# A nanobody against the acidic and apolar surface of HypA

This site asks a binder to handle two kinds of chemistry at once. A helix and its neighbouring loops present a run of carboxylates beside a small patch of aliphatic side chains. Covering the patch should release ordered water, but covering a carboxylate is costly unless the binder replaces that water with a hydrogen bond or a positive charge.

The target is the hydrogenase maturation factor HypA from an unclassified Treponema, and the binder is a 124-residue nanobody. All the structures and binding outcomes here come from computation, and none has been measured.

Target sequence: MHELPLVRNLLTLILDRAEEAEAEQVVAIELSVGELCDAQPDWIGRYFRLAAKGTIAEDAELRFSVSEARSACSACGREFRPSLGTRARIRCPFCGSDECGLSGGMDYRINSMEVR

Starting nanobody: QVQLQESGGGLVQAGGSLRLSCAASEHTYIYLASGWFRQAPGKEREFVAAISWTGRRTYYADSVKGRFTISRDNAKRTQYLQMSSLKPEDTAVYYCAANNGVTARAILRGVDYWGQGTQVTVSS

Folding the sequences together gives this model.
Amino acid sequence: MHELPLVRNLLTLILDRAEEAEAEQVVAIELSVGELCDAQPDWIGRYFRLAAKGTIAEDAELRFSVSEARSACSACGREFRPSLGTRARIRCPFCGSDECGLSGGMDYRINSMEVR
Amino acid sequence: QVQLQESGGGLVQAGGSLRLSCAASEHTYIYLASGWFRQAPGKEREFVAAISWTGRRTYYADSVKGRFTISRDNAKRTQYLQMSSLKPEDTAVYYCAANNGVTARAILRGVDYWGQGTQVTVSS
């Protein structure tokens, strides 16, 4: 499923950082998930628990936050929050140009880890 | 439960080489630190080598440093012990080991999974 490869990649990143820190346990992980990201936090949590079983991350608390979608206008250079859920073309609210693209909110990242 | 199975043991002349393999039953193995221990007749089981879950860090017992190389291939859920310049005192049953931790030193603090062992005999 879509969530399992994502979760295994996440676990790989977590355990790589844990090795660098010489951690014996991963206690908590703060994840930023873009609101345009396909991953669903509830499913990430469930699949992570399954994938992390038997590792030092198996009992880690996942804390999710949302990073907002952002667009940037190529014509005027301003950033803005795009309208979501519409098929209408993205237009810059400042200059009216349709030369706009997404600049944020499409991916996820680990903001921090608590280890012991 | 992770199950570990060694292979590659046998009889070899002093100065020779041998490669041991250890295959794991479960995908979880790729997140675990791994290593090798050995036990000669009448002696305690002793540490030989350890490797972190990524293979980035390794540790060796002084008696094998420079002669043995531990490695792993996580795509195959397998670790290896390349033994060179073998001596009669290397004769032992070699055990594959894994620990739930990620660092090579985690193996030294305790072993969570053991293989069944493979005999290595080095003749004069």
């Amino acid at each position: 499923m879509h969530e399992l490869p994502l979760v295994r990649n996440l676990l790989t990143l977590i355990l790589d950082r844990a090795e660098e820190a010489e951690a014996e346990q991963v206690v908590a992980i703060e994840l930023s998930v873009g609101e345009l990201c396909d991953a669903q936090p509830d499913w990430i949590g469930r699949y992570f628990r399954l994938a992390a079983k038997g590792t030092i991350a198996e009992d880690a608390e996942l804390r999710f936050s949302v990073s907002e979608a952002r667009s940037a206008c190529s014509a005027c250079g301003r950033e803005f929050r795009p309208s979501l859920g519409t098929r209408a073309r993205i237009r810059c609210p400042f200059c009216g140009s349709d030369e706009c693209g997404l600049s944020g909110g499409m991916d996820y990242r680990i903001n921090s880890m608590e280890v012991r | 439960q992770v199950q570990l199975q060694e292979s590659g043991g046998g009889l070899v002349q002093a100065g020779g080489s041998l490669r041991l393999s250890c295959a794991a039953s479960e995908h979880t193995y790729i997140y675990l630190a791994s290593g090798w221990f050995r036990q000669a007749p009448g002696k305690e089981r002793e540490f030989v080598a350890a490797i972190s879950w990524t293979g980035r860090r390794t540790y060796y017992a002084d008696s094998v440093k420079g002669r043995f190389t531990i490695s792993r291939d996580n795509a195959k859920r397998t670790q290896y012990l390349q033994m060179s310049s073998l001596k009669p005192e290397d004769t032992a049953v070699y055990y594959c080991a894994a620990n739930n931790g990620v660092t090579a030193r985690a193996i030294l603090r305790g072993v969570d999974y053991w293989g069944q062992g493979t005999q290595v005999t080095v003749s004069s």

Numbering is sequential along each chain, with no antibody scheme applied. Every mutation is in the nanobody, and each mutant is built on, and compared with, the best design so far, the incumbent.

## CDR1 and the apolar patch

The first mutant is Y31M. The CDR1 tyrosine lies against target L11 and L15 on the helix and T55 in the adjacent loop. What Y31M produces is much weaker predicted binding, with no reliable placement of the nanobody. Methionine is hydrophobic enough for these neighbours, so I suspect that what is missing is the broad, rigid ring.

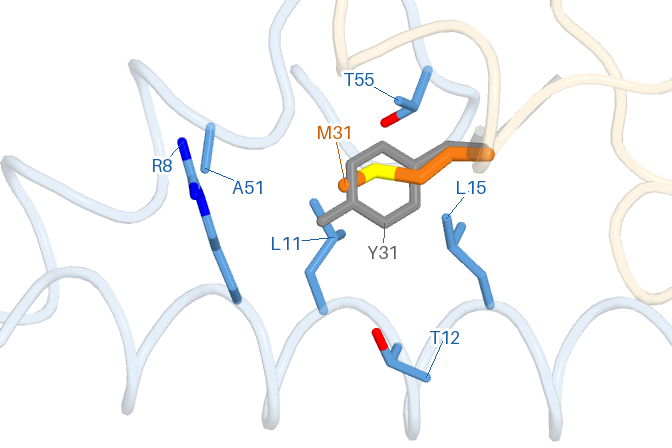
Y31M near target L11, L15 and T55, with the old side chain gray, the new one orange and target residues blue. Each close-up shows one of several predicted models, with close polar atoms joined by dashes; some don't hold up in repeat predictions, and the text doesn't count them.

## CDR2 and CDR3 around target E19

S52M/G101L replaces a CDR2 serine that hydrogen-bonds to target E19 and a CDR3 glycine that only grazes target I56. After these mutations, the nanobody is predicted to hold the target far more loosely than the incumbent does, and its position becomes uncertain. Methionine cannot replace the hydroxyl, and leucine may not fit where glycine sits. Either could be responsible.

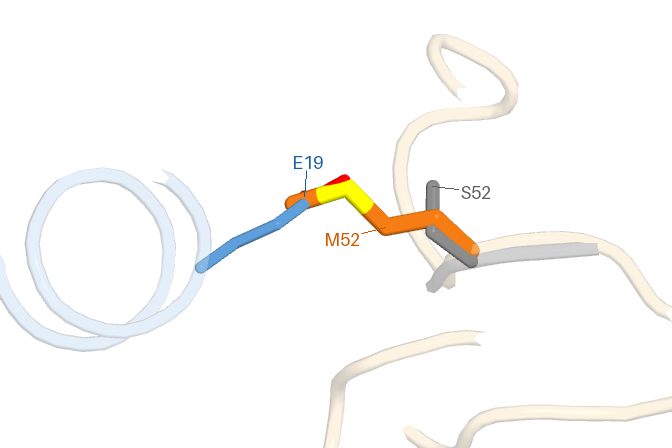
S52M beside target E19, with the mutant overlaid on the earlier pose.

V102S/R109T changes CDR3. V102 nestles against target L15, E19 and I56, while R109 lies along target E24 and forms a salt bridge with it. Following these mutations, the nanobody is expected to bind much less tightly, and no dependable complex emerges. It gives up an apolar contact and an ion pair together, so the cost of each is unknown.

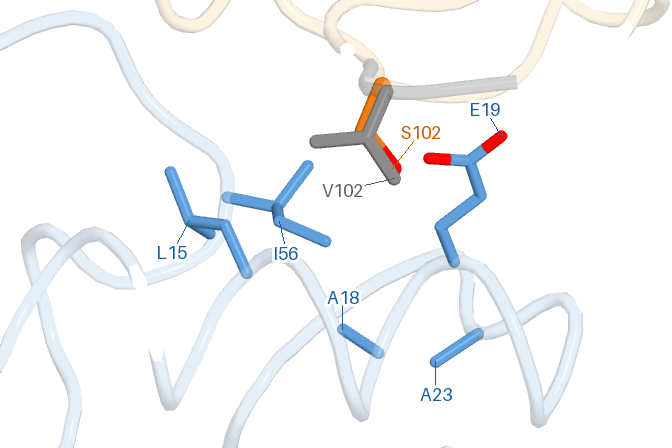
V102S near target L15, E19 and I56, overlaid on the earlier pose.

G101F/V102T revisits the glycine at the edge of target I56 and the valine against target L15, E19 and I56. Introducing this pair sharply lowers predicted affinity and leaves the binding mode unresolved. Threonine has nearly the shape of valine but brings a hydroxyl to largely apolar surroundings. The phenylalanine could equally be crowding the loop.

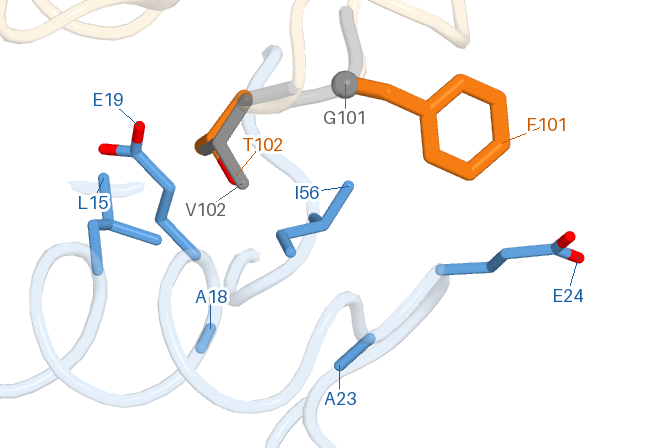
G101F/V102T near target L15, A18, E19 and I56, overlaid on the earlier pose.

S52E/R56Y alters the serine bonded to target E19 and the CDR2 arginine that pairs with target D16 and E19. Predicted binding, given these mutations, drops steeply, with no convincing docked arrangement. Charge is the likely reason, since the loop loses a cation and gains an anion while facing an acidic helix.

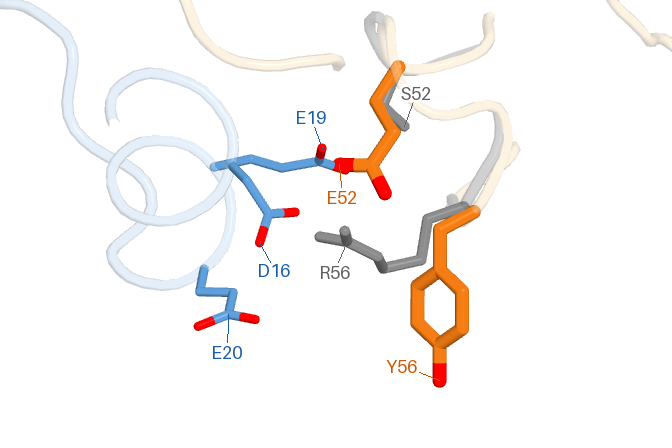
S52E/R56Y near target D16, E19 and E20, overlaid on the earlier pose.

R57P changes the next CDR2 residue, which only brushes target E19. What it produces in the model is far weaker binding and no trustworthy pose. So light a contact does not explain the loss. Proline removes a backbone NH and restricts the chain, which may distort CDR2, and the positive charge goes too.

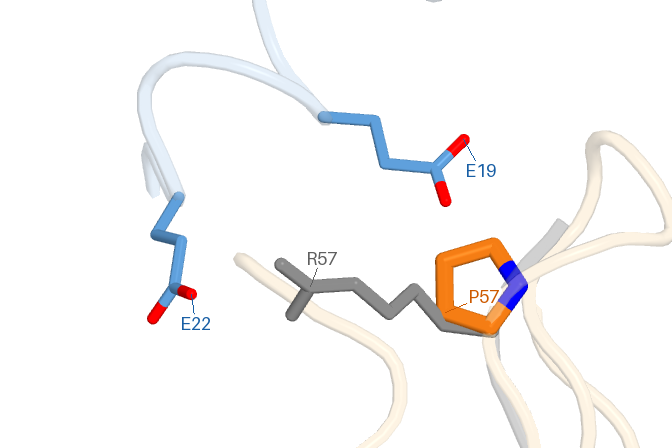
R57P near target E19 and E22, overlaid on the earlier pose.

T54R replaces another CDR2 hydrogen-bond partner of target E19. After T54R, the nanobody is predicted to hold the target more tightly than the incumbent does. The arginine forms a salt bridge with target D16, although in CDR3 T103 eases away from target E19 and R109 no longer lies along target E24. The new ion pair probably outweighs these losses, particularly as S52 and W53 still hydrogen-bond to target E19. This mutant becomes the incumbent.

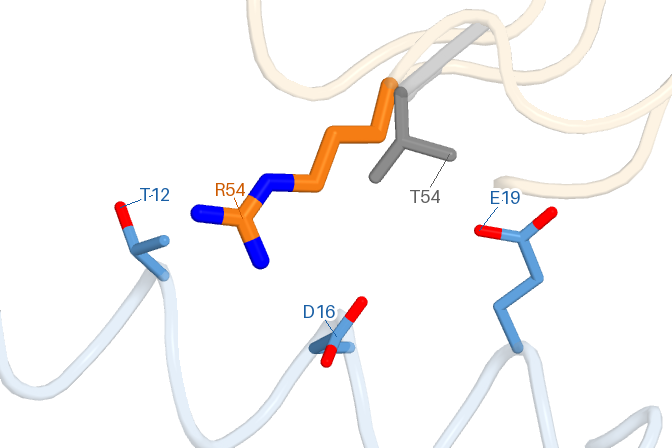
T54R beside target T12, D16 and E19.

## CDR1 and CDR2 along the helix

H27E/R56V changes a CDR1 histidine that touches and hydrogen-bonds to target R8, along with the arginine at 56, now paired with target D16. Following these mutations, the nanobody is expected to bind less tightly. E27 does form a salt bridge with target R8, and T103 returns to target E19, but V56 makes no lasting contact. The new ion pair may not repay the lost one, though neither mutation is tested alone.

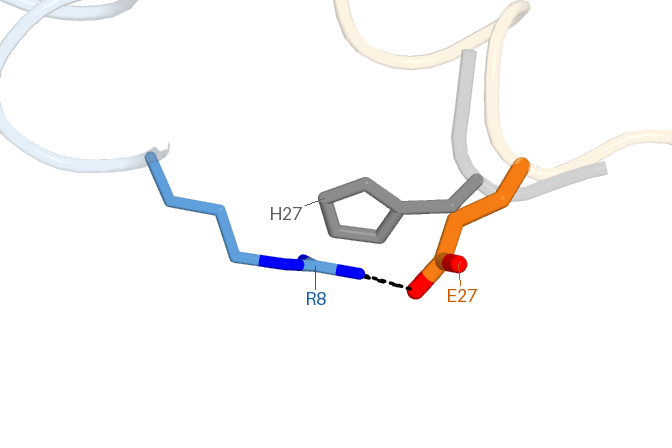
H27E beside target R8.

Y31A/W53R replaces two aromatics. Y31 covers target L11, L15 and T55, while W53 lies across target T12, L15, D16 and E19 and hydrogen-bonds to E19. Introducing the pair greatly lowers predicted affinity, and the nanobody finds no well-defined position. Arginine might suit the nearby acids, but losing both rings presumably leaves the leucines poorly covered.

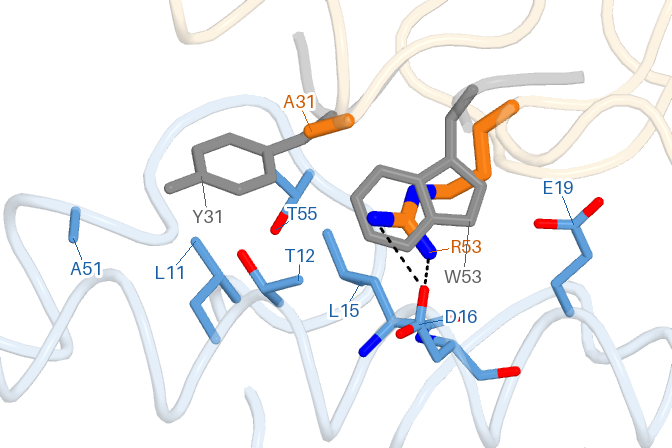
Y31A/W53R near target L11, T12, L15, D16, E19 and T55.

Y31I puts a branched aliphatic side chain in place of the ring on target L11, L15 and T55. Computed binding, given Y31I, falls a long way, and the complex is no longer placed with confidence. Isoleucine is stiffer than methionine, but it probably cannot span helix and loop as tyrosine does.

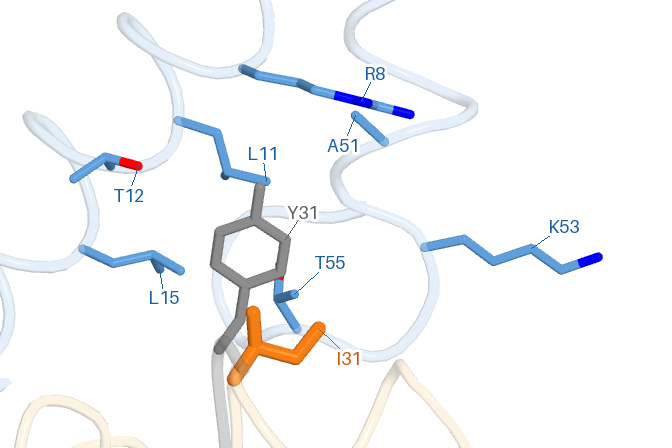
Y31I near target L11, L15 and T55.

Y31V offers the same target residues a smaller branched side chain. The predicted result is much weaker binding, again without a credible pose. This fits the idea that the position needs reach and a flat face as well as hydrophobicity.

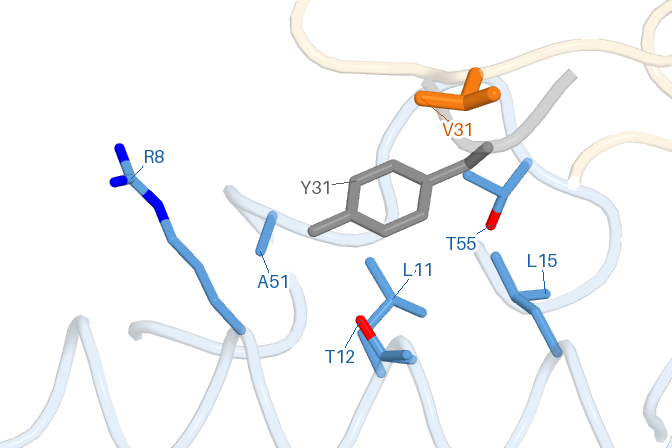
Y31V near target L11, L15 and T55.

## The loops flanking the helix

T28A trims a CDR1 threonine that rests on target G54. After T28A, the modelled grip is looser than the incumbent's. Alanine only skims target K53, and a renewed contact between T103 and target E19 does not compensate. Glycine leaves the target backbone exposed, and threonine seems to have the bulk to reach it.

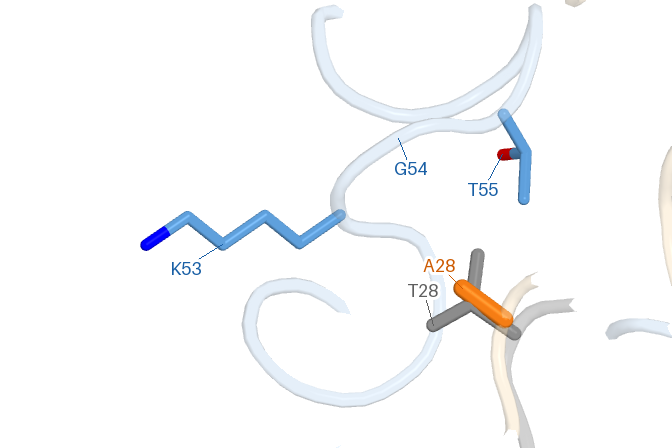
T28A beside target K53, G54 and T55.

T103Y enlarges a CDR3 residue that makes only glancing contact with target E19 and E22. Following T103Y, the nanobody is expected to bind more tightly. The tyrosine lies against target E19, E22 and E24 and hydrogen-bonds to E24. It likely suits these glutamates because its ring can cover their methylenes while its hydroxyl can serve a carboxylate.

The rest of the interface adjusts. S52 closes on target E19, R54 reaches target T12, and R56 hydrogen-bonds to the backbone of target D16. Meanwhile H27, T28 and W53 lose their packing against target R8, G54 and D16, respectively. The incumbent now carries T54R/T103Y.

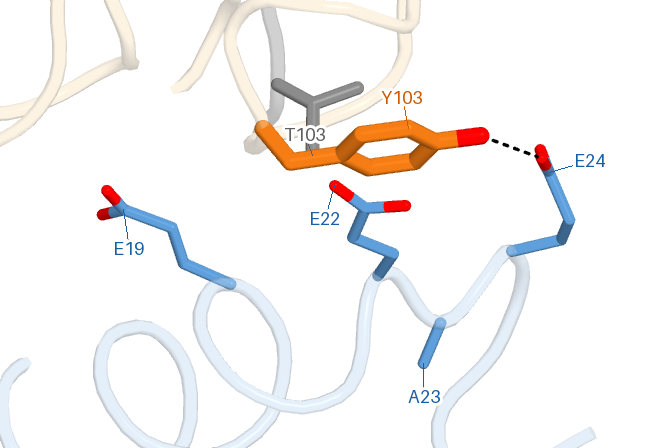
T103Y beside target E19, E22, A23 and E24.

## The helix face

W53R/R54T shifts an arginine one place along CDR2. W53 covers target T12, L15 and E19 and hydrogen-bonds to E19, while R54 touches target T12 and pairs with D16. Introducing these mutations lowers predicted affinity severely and leaves no reliable pose. Net charge is unchanged, so placement and shape appear to matter. Since the starting design docks with threonine at 54, I suspect mainly the loss of the indole, though W53R is not tested alone.

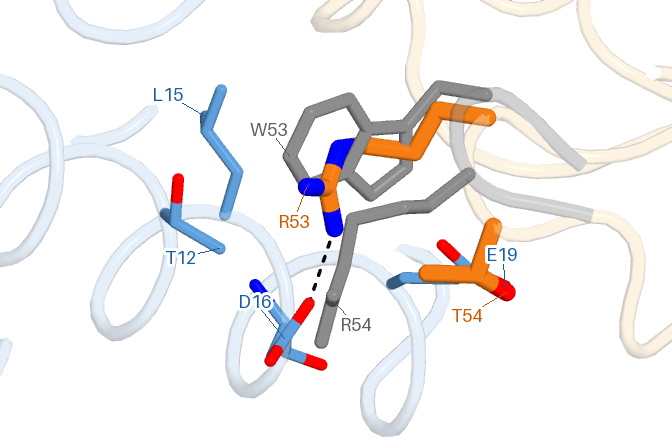
W53R/R54T near target T12, L15, D16 and E19.

Y31D swaps the tyrosine on target L11, L15 and T55 for a short acid. Predicted binding, given Y31D, drops heavily, and the docking is uncertain. Like the other replacements here, aspartate lacks the ring, and it would also put a charge against leucines.

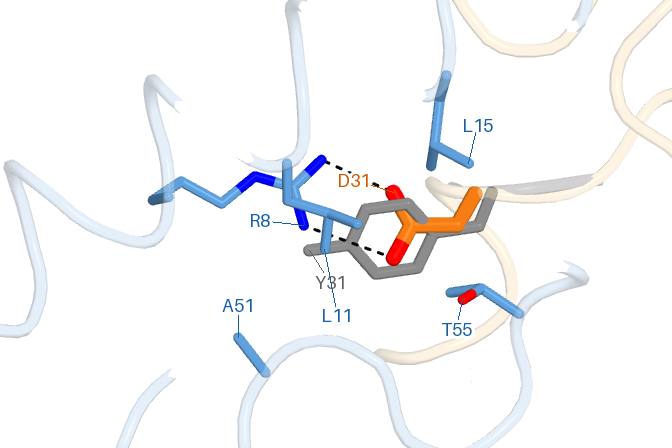
Y31D near target R8, L11, L15 and T55.

## The rim of the interface

L32Y/N100K changes a CDR1 leucine with no persistent target contact and a CDR3 asparagine that just reaches target I56. What the pair produces is tighter predicted binding. Y32 settles against target G54 and hydrogen-bonds to its backbone, while K100 only brushes target G54 and I56. T28 regains its contact with target G54, whereas R54 leaves target T12 and R56 keeps only its salt bridge to target D16.

The tyrosine offers the more visible explanation, but the lysine adds positive charge near an acidic surface, so the credit cannot be divided. Both mutations join the incumbent.

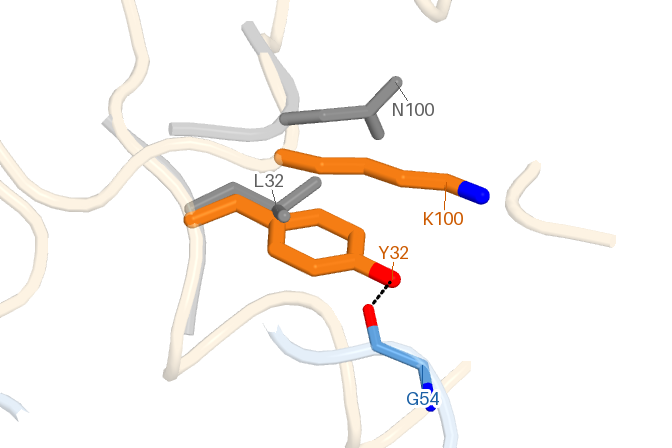
L32Y/N100K near target G54.

R105Y replaces a CDR3 arginine that forms a salt bridge with target E22. After R105Y, the nanobody is predicted to hold on more loosely than the incumbent does. The tyrosine finds no stable partner, so an ion pair appears to be lost for nothing in return. Arginine is kept.

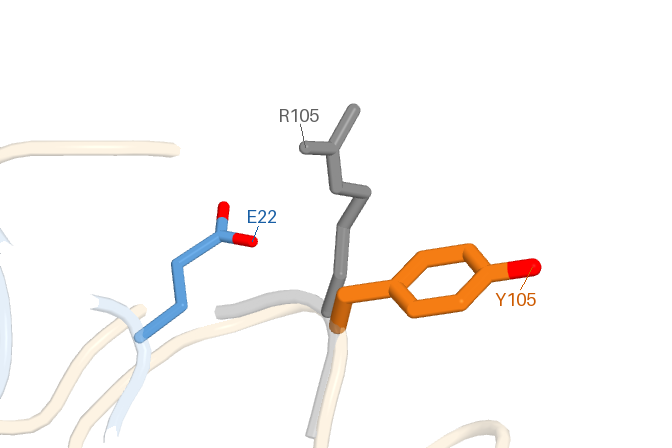
R105Y beside target E22.

## The complex as a whole

The best design carries L32Y/T54R/N100K/T103Y. Its predicted binding is far better than that of the starting nanobody, although the modelled interface is only moderately confident.

Final nanobody: QVQLQESGGGLVQAGGSLRLSCAASEHTYIYYASGWFRQAPGKEREFVAAISWRGRRTYYADSVKGRFTISRDNAKRTQYLQMSSLKPEDTAVYYCAANKGVYARAILRGVDYWGQGTQVTVSS

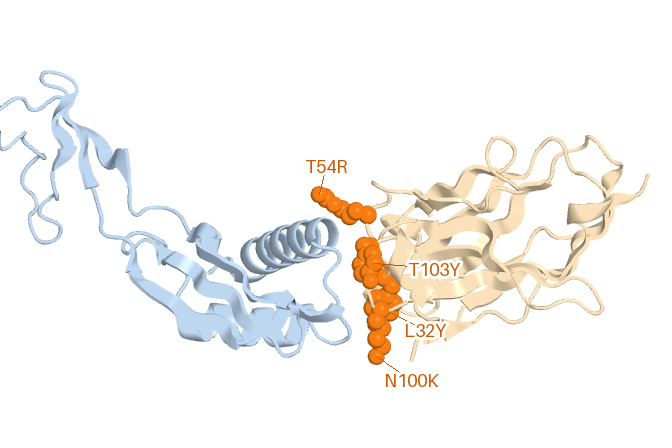
The whole final complex, with the target pale blue, the nanobody pale orange and side chains that differ from the start as orange spheres.

## What this target wants

The predictions favor an aromatic and aliphatic centre. Nanobody Y31 covers target L11, L15 and T55, and none of its tested replacements is tolerated. W53 lies along the helix and V102 meets target L15, A18, E19 and I56, though the evidence for these two comes from paired mutations.

Around that centre, the predictions favor cations and hydrogen-bond donors facing the acids. In the nanobody, R54 and R56 pair with target D16, R105 with E22 and R109 with E24. S52 and W53 hydrogen-bond to target E19, and Y103 spreads across the glutamates. The exposed backbone at target G54 suits T28 and Y32, the latter tested only together with K100.

The models argue against removing the central rings, shortening nanobody T28, placing proline at 57 or giving up arginines that meet carboxylates. With less certainty, because the mutations come in pairs, they also discourage bulk at nanobody position 101, a polar residue at 102, and a long apolar or acidic side chain at 52.